# A nanobody against an actinomycete response regulator

The surface this nanobody covered had three parts: a helical face mixing charged and greasy side chains, a neighbouring helix end with the loop that followed it, and a loop near the C-terminus. All belonged to a response regulator transcription factor from Actinomycetes, possibly a single domain of that protein.

Target: PGAALTARELEVLALVAEGRTNDEIAHELFLSRATVKTHLVHVYDKLGAPSRTAAVAEARRRGLLRG

Starting nanobody: QVQLVESGGGLVQAGDSLRLSCAASGRGFSRYDMGWFRQALGKEREFVAVIEGGSGSTYYTDSVKGRFTISRDNAKNTVYLQMNSLKPEDTAVYYCARGPPNVNVGIYQKETYYYWGQGTQVTVSS

A model of the two together, with the target as the first chain:
Amino acid sequence: PGAALTARELEVLALVAEGRTNDEIAHELFLSRATVKTHLVHVYDKLGAPSRTAAVAEARRRGLLRG
Amino acid sequence: QVQLVESGGGLVQAGDSLRLSCAASGRGFSRYDMGWFRQALGKEREFVAVIEGGSGSTYYTDSVKGRFTISRDNAKNTVYLQMNSLKPEDTAVYYCARGPPNVNVGIYQKETYYYWGQGTQVTVSS
Repeated sequence: PGAALTARELEVLALVAEGRTNDEIAHELFLSRATVKTHLVHVYDKLGAPSRTAAVAEARRRGLLRG
Repeated sequence: QVQLVESGGGLVQAGDSLRLSCAASGRGFSRYDMGWFRQALGKEREFVAVIEGGSGSTYYTDSVKGRFTISRDNAKNTVYLQMNSLKPEDTAVYYCARGPPNVNVGIYQKETYYYWGQGTQVTVSS
């Protein structure tokens, strides 16, 4: 919950917030879908969020994202 | 794979100009923040300039403001650093970096940037 997001985790989170699917993120970043899922698990843990929607909401509450 | 390749460094005299280029591969170049950092011998890598994806807003460290200009050509997937009125203090290895899209925090901090070039040496003699 208190750990800072890594550069890669911020990148994945930003794309989730734009409405991209895991497959679209994987394609964009040249990663496997499994790797994207792993990053998202770490993002959820660090944000203390139980879901994709909650993670985006928390990121915006913390001011991590533009817009 | 995302790769960043800097070019344009060299040895110049104080007062001269140089233009650095960074060719980026990968997808969606126009969306991503692009930055320049530099590292002088024995010092930490420090922020120089960033140009935001989308908006194109630019930001500079104080010591280069008015002398350096960051720009991008989205059609060529390239970011530039025009360095005018160079000083010996500008001597460093200059690194291109690609940041995440639409992130508010940490644009001045190297920890926000996942992708880095190999660097190009700029040496300014007095």

Numbering runs sequentially along each chain, without an antibody scheme. The nanobody's CDR3 lay across target residues A7 to E18 and reached the G63 to R66 loop. CDR1 faced target H27, E28 and F30, and also joined CDR2 in meeting target R66.

Every structure and outcome here is a computer prediction, with nothing measured. Each mutant was built on and compared with the baseline, the best design up to that point, and all substitutions were in the nanobody.

## Around the target's glutamates and R8

The first mutant paired Y32W in CDR1 with N102D in CDR3, and it ranked far lower than the starting design. Y32 had hydrogen-bonded to target E28, and N102 to target E18 and the backbone of target R66. The mutant could not be placed reliably on the target. Tryptophan lacks tyrosine's hydroxyl, and aspartate could have repelled E18, but the two effects could not be separated.

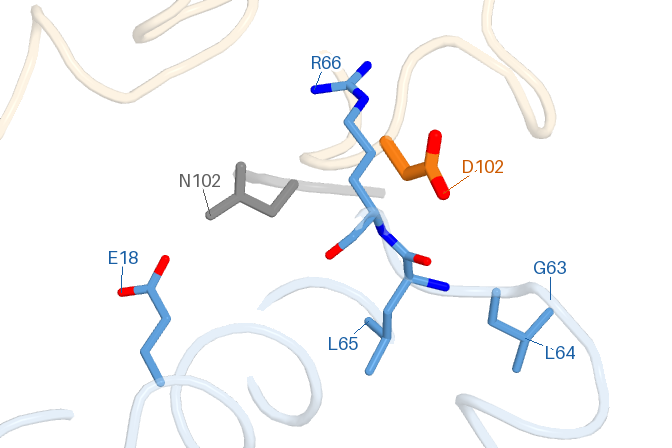
N102D laid onto the earlier design's pose near target E18 and G63 to R66, with the old side chain gray, the new one orange and target residues blue. Throughout, dashed lines are the polar contacts of just the one model drawn; only those that persist from model to model count as bonds in the text.

Y115Q, at the end of CDR3, was predicted to be severely damaging. The tyrosine had made a hydrogen bond to target R8, and with glutamine no trustworthy complex emerged. Glutamine can also form hydrogen bonds, so the ring's reach and rigidity may have mattered.

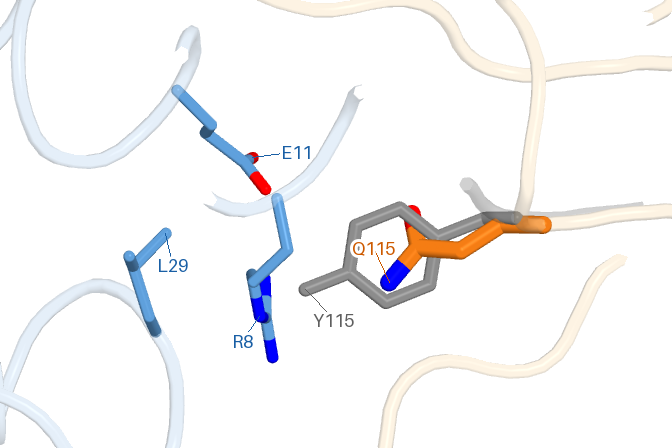
Y115Q with target R8, E11 and L29.

At the other end of CDR3, R98I was expected to hurt a great deal. The arginine had formed a salt bridge with target E11, which a short, uncharged isoleucine cannot do. The binding mode became uncertain, suggesting that this charge pair helped anchor the loop.

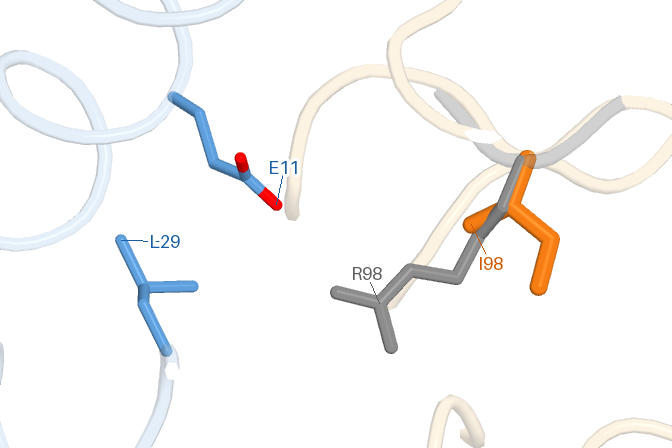
R98I laid onto the earlier design's pose, beside target E11 and L29.

Y114S in CDR3 was predicted to be tolerated, ranking about level with the baseline. Tyrosine had rested against target R8, whereas serine hydrogen-bonded to target E11. Elsewhere, nanobody N104 stopped packing against target L65. The new polar contact may have offset the lost packing, and the baseline stayed as it was.

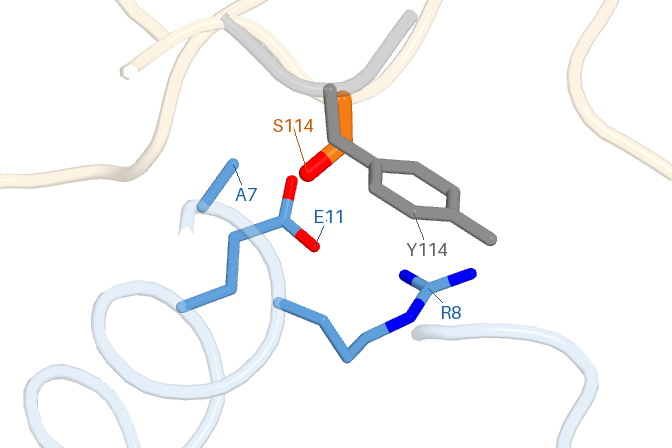
Y114S among target A7, R8 and E11.

Y32I ranked far lower. Isoleucine could not supply the tyrosine's hydrogen bond to target E28, and the prediction settled on no dependable pose. Because this substitution came alone, it pointed directly to Y32, probably for its hydroxyl, its ring or both.

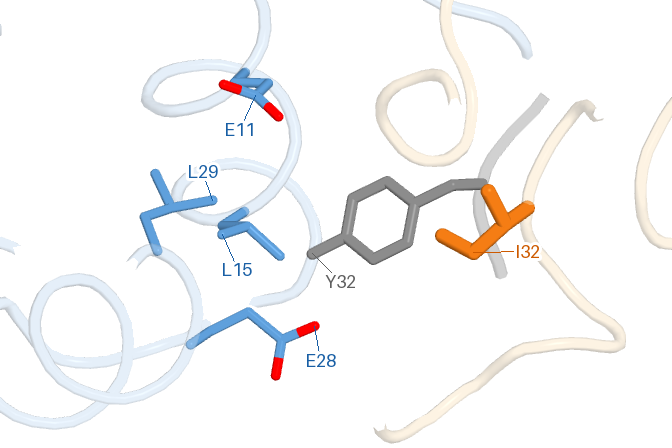
Y32I with target E11, L15, E28 and L29.

Y114I was predicted to be advantageous and became the new baseline. Where tyrosine had leaned only on target R8, isoleucine nestled against target A7, R8 and E11, although nanobody P100 lost its contact with target L10. Arginine and glutamate have greasy stems beneath their charges, and a compact branched side chain plausibly fitted those better than a large ring or a small serine.

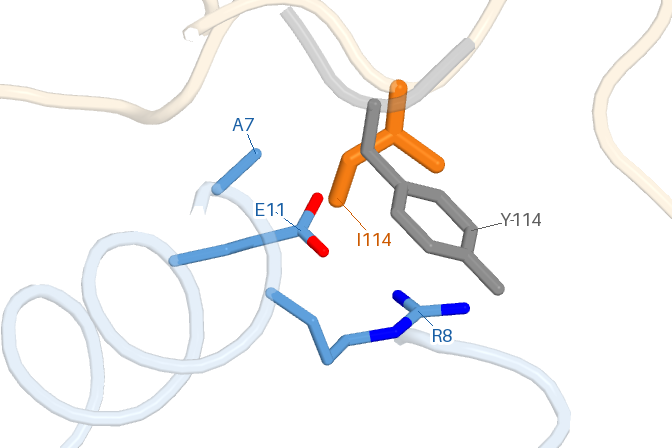
Y114I beside target A7, R8 and E11.

## The C-terminal loop and the patch around H27

Combining N104V and I114L in CDR3 gave a lower-ranking mutant. V104 kept the main-chain hydrogen bond to target L64 and still touched target R66, but lost asparagine's bonds to the backbone of target G63 and L65. L114 retained target A7 and R8 while letting go of E11, and framework V2 came away from target F30. Either substitution could have been responsible.

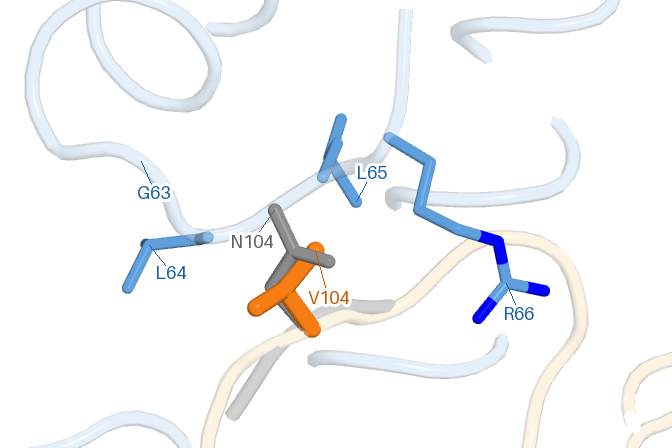
N104V against target G63, L64, L65 and R66.

With R27Y in CDR1 and E52L in CDR2, the nanobody ranked higher, and both were carried forward. R27 had hydrogen-bonded to target H27 and lain against H27 and F30. Tyrosine gave up those bonds but spread its packing across target H27, E28 and F30, a plausible fit for a flat ring. L52 stayed against target R66 without glutamate's salt bridge. The pair thus traded polar contacts for nonpolar ones, though neither could be credited alone.

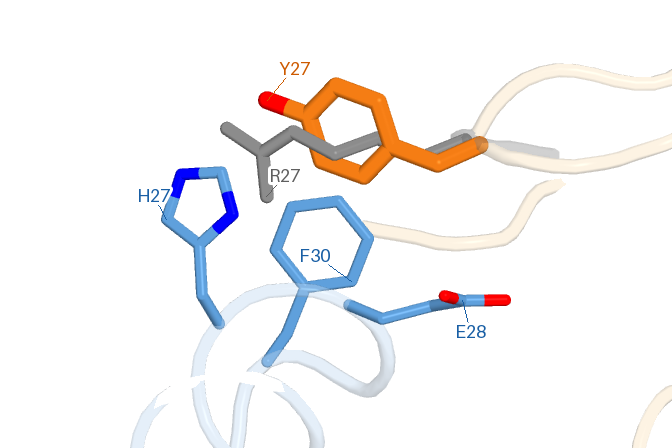
R27Y with target H27, E28 and F30.

The pair Y32K and N104D was expected to hurt badly. Y32 had bonded to target E28, and N104 to the backbone of the target's C-terminal loop, but the mutant had no convincing placement. Lysine's opposite charge to E28 was not enough to rescue it. Aspartate, for its part, lacks the amide that lets asparagine donate hydrogen bonds to backbone carbonyls.

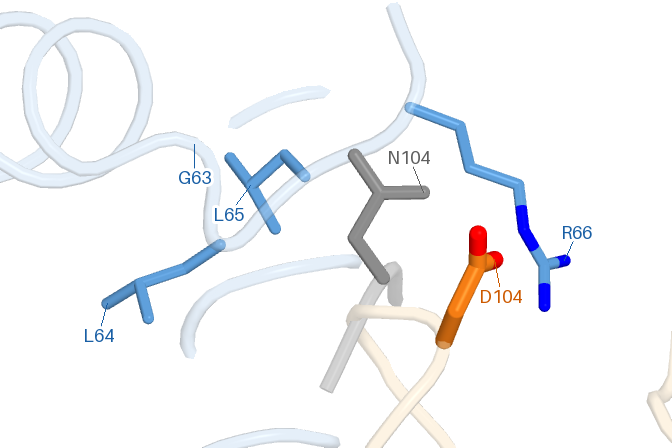
N104D laid onto the earlier design's pose, with target G63 to R66.

Y113W in CDR3 ranked lower. The tyrosine had only grazed target A7, and tryptophan made no consistent contact with the target. So small a change in contacts did not explain the result.

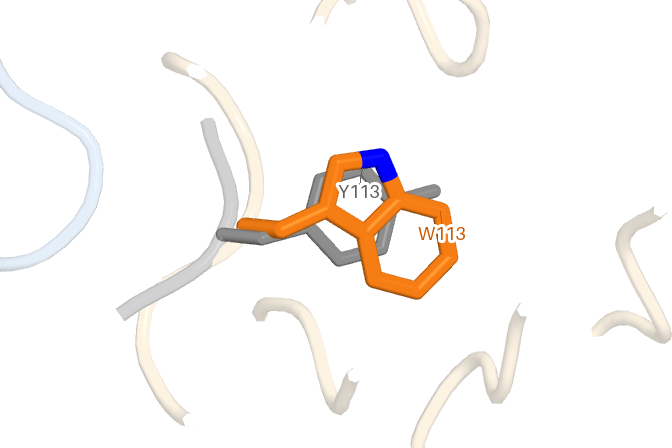
Y113W, with no target residue close enough to be drawn.

Together, D33I in CDR1 and E111H in CDR3 were predicted to be highly damaging. D33 had formed a salt bridge with target R66, while isoleucine found no lasting partner. Nanobody L52 and V103 also lost their hold on R66, and N104 its bond to target G63, although Y32 gained contact with target E11. Position 111 merely brushed target A7 before and after, making the lost aspartate the likelier, though unproven, cause.

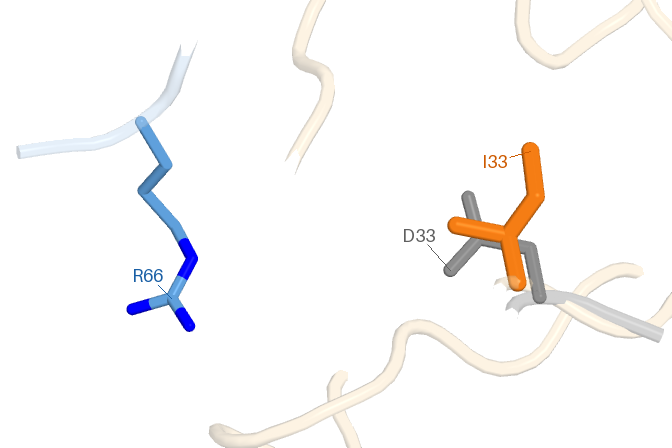
D33I next to target R66.

The neighbouring CDR3 substitutions N104L and V105H were expected to hurt. Leucine lay along the target's C-terminal loop and kept the main-chain bond to L64, but could not make asparagine's bonds to G63 and L65. Histidine picked up a hydrogen bond to the target G63 backbone while giving up valine's packing on target L10 and L64. That new bond apparently did not make up for the combined losses.

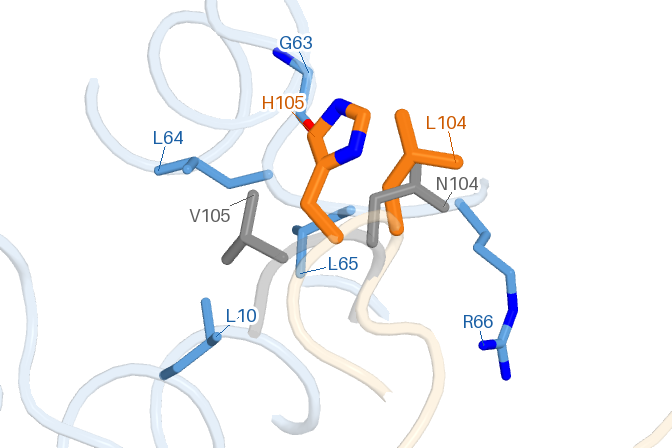
N104L and V105H with target L10 and G63 to R66.

## Between E18 and E28, and along the helical face

A mutant carrying G28R in CDR1 and N102G in CDR3 ranked higher and took over as the baseline. Nanobody G28 had hardly reached target E28, but arginine packed against it and formed salt bridges with both target E18 and E28, despite the like charge of target R20 nearby. G102 lost asparagine's bond to E18 while keeping the main-chain bond to target R66.

The neighbours adjusted too. Nanobody R31 left target E28 and R20, and N104 lost its bond to target L65, while Y32 packed against target E28 and Y115 against target E11. Arginine suited the acidic patch, and glycine may have made room for it, but neither was tested alone.

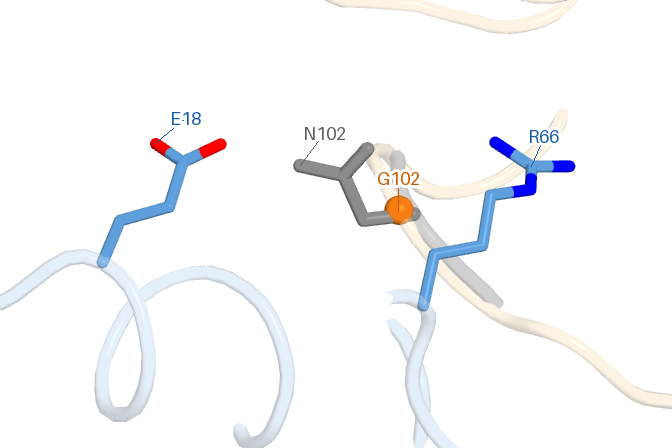
N102G with target E18 and R66.

V103Y in CDR3 ranked far lower. Like valine, tyrosine touched target L10 and bonded through its backbone to target R66, and it added contact with target L64. Nanobody P101 gained packing on target E11 as Y115 lost it. These contacts did not account for so large a drop, though the ring may have been too bulky for the site.

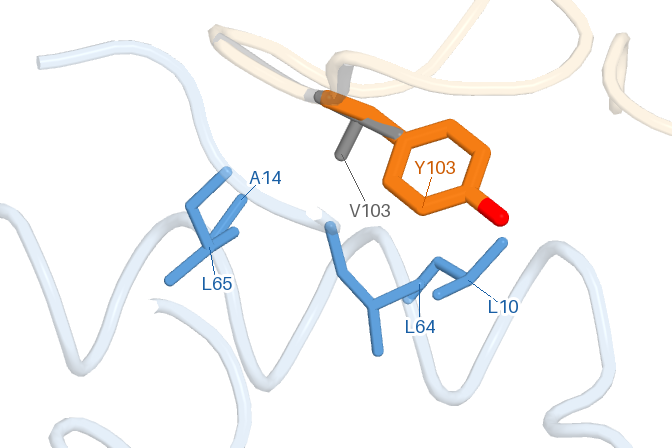
V103Y among target L10, A14, L64 and L65.

P100V with T112I, both in CDR3, was predicted to be damaging. Proline had covered target L10 and E11, whereas valine reached only E11. I112 settled against target A7 and L10, which threonine had only skimmed, but nanobody Y115 lost its bond and packing with E11. N104 also swapped packing on target L65 for a hydrogen bond. Removing proline may have loosened the loop, although the larger residue at 112 could equally have shifted it.

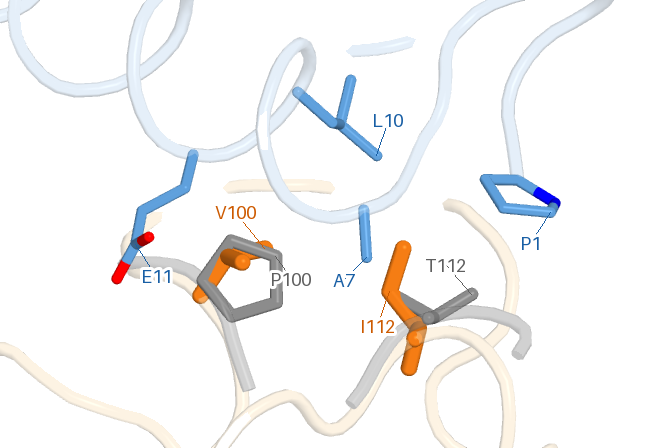
P100V and T112I with target P1, A7, L10 and E11.

Y27V in CDR1 plus L52I in CDR2 was expected to hurt. Valine kept contact with target E28 but no longer reached target H27 or F30, while isoleucine rested on target R66 as leucine had. The contacts pointed to the missing ring at position 27, without ruling out a share for L52I.

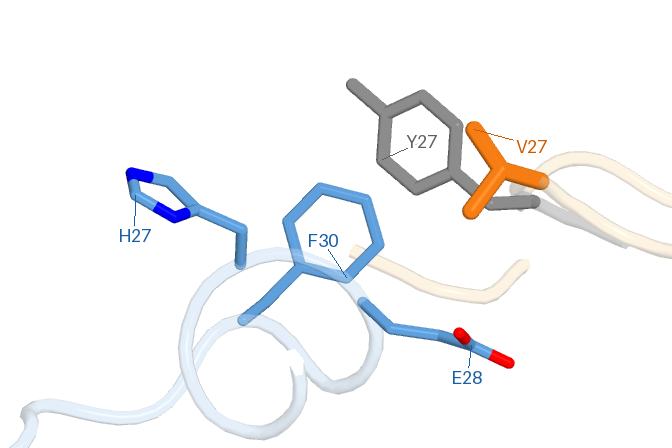
Y27V beside target H27, E28 and F30.

The CDR1 double mutant R28V and Y32K fell far lower in rank. It removed the arginine bridging target E18 and E28 along with the tyrosine that bonded to and packed on E28, and no reliable pose remained. Both substitutions stripped partners from the same acidic patch, so their individual costs were unclear.

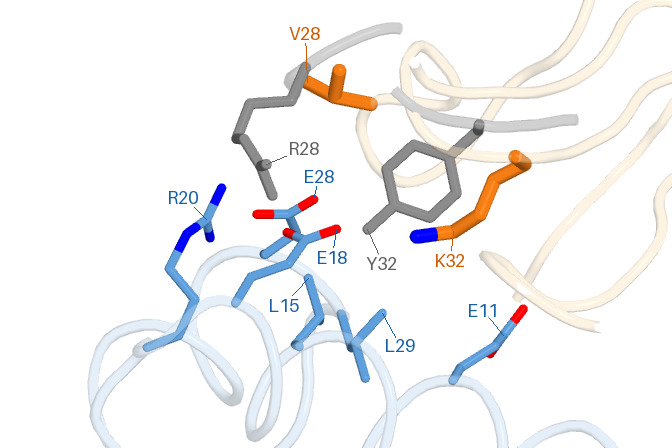
R28V and Y32K with target E11, L15, E18, R20, E28 and L29.

T112W and Y115F in CDR3 were jointly predicted to be damaging. Tryptophan spread over target T6, A7 and L10, well beyond threonine's light touch. Phenylalanine, lacking the hydroxyl, lost the hydrogen bonds to target R8 and E11 and only grazed R8. Nanobody I114 also came off R8, and N104 again traded packing on target L65 for a bond. Read alongside Y115Q, this suggested that position 115 needed both ring and hydroxyl, though T112W may have contributed.

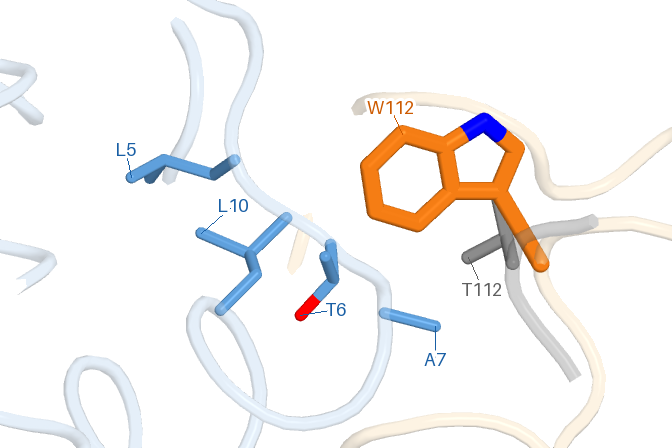
T112W with target L5, T6, A7 and L10.

Changing CDR3 with N104P and V105N was expected to hurt greatly. Proline still lay against target L64, L65 and R66, but with neither a backbone NH nor a side-chain amide, it lost the bonds to target L64 and G63. N105 bonded to the G63 backbone in place of valine's packing on target L10 and L64, and nanobody P101 gained contact with target E11. Lost backbone pairing and lost greasy contact were both plausible causes.

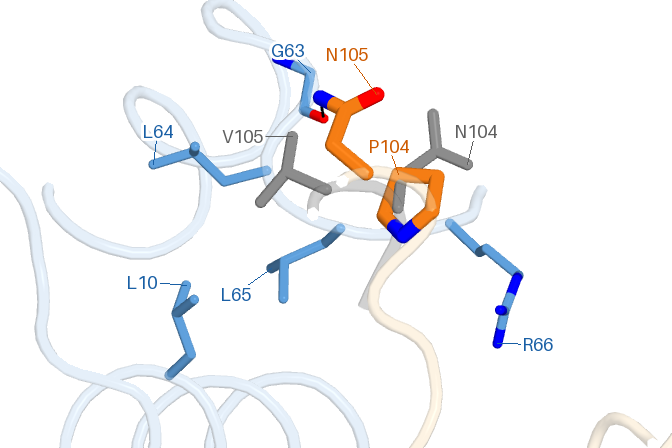
N104P and V105N with target L10 and G63 to R66.

## What this target wants from a binder

The best design carried R27Y, G28R, E52L, N102G and Y114I. It ranked far higher than the starting nanobody, and its interface was predicted with confidence.

Final nanobody: QVQLVESGGGLVQAGDSLRLSCAASGYRFSRYDMGWFRQALGKEREFVAVILGGSGSTYYTDSVKGRFTISRDNAKNTVYLQMNSLKPEDTAVYYCARGPPGVNVGIYQKETYIYWGQGTQVTVSS

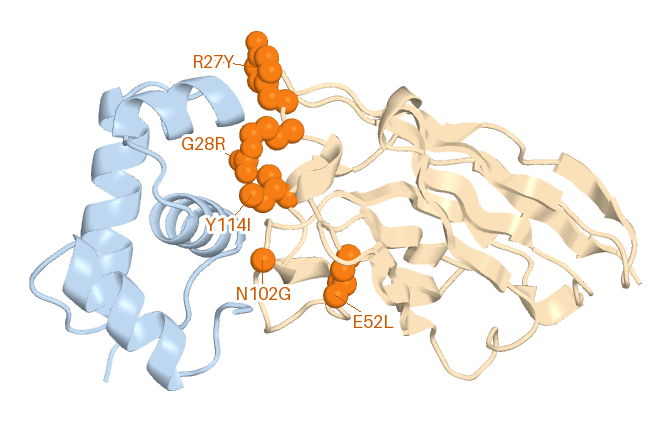
The whole final complex, with the target pale blue, the nanobody pale orange and the side chains that differ from the start shown as orange spheres.

The predictions favored specific partners for the target's charges. Single substitutions gave the clearest support to nanobody R98 at target E11, Y32 at target E28, and Y115 at target R8 and E11. Paired substitutions also supported an aspartate at nanobody position 33 for target R66, and an arginine at 28 between target E18 and E28, accompanied by glycine at 102.

For packing, the models preferred matched shapes: isoleucine at nanobody position 114 against target A7, R8 and E11, and valine over tyrosine at 103. With less certainty, they favored a ring at 27 over target H27 and F30, leucine at 52, proline at 100 and valine at 105. Asparagine at 104 suited the exposed backbone of the target's C-terminal loop, although every replacement came with a second change.

The predictions argued against replacing the nanobody's Y32, R98 or Y115, putting polar side chains at 105, or adding bulk at 103, 112 or 113. Extra contact alone was not enough, and the favored designs improved their fit while keeping the central salt bridges and backbone pairing intact.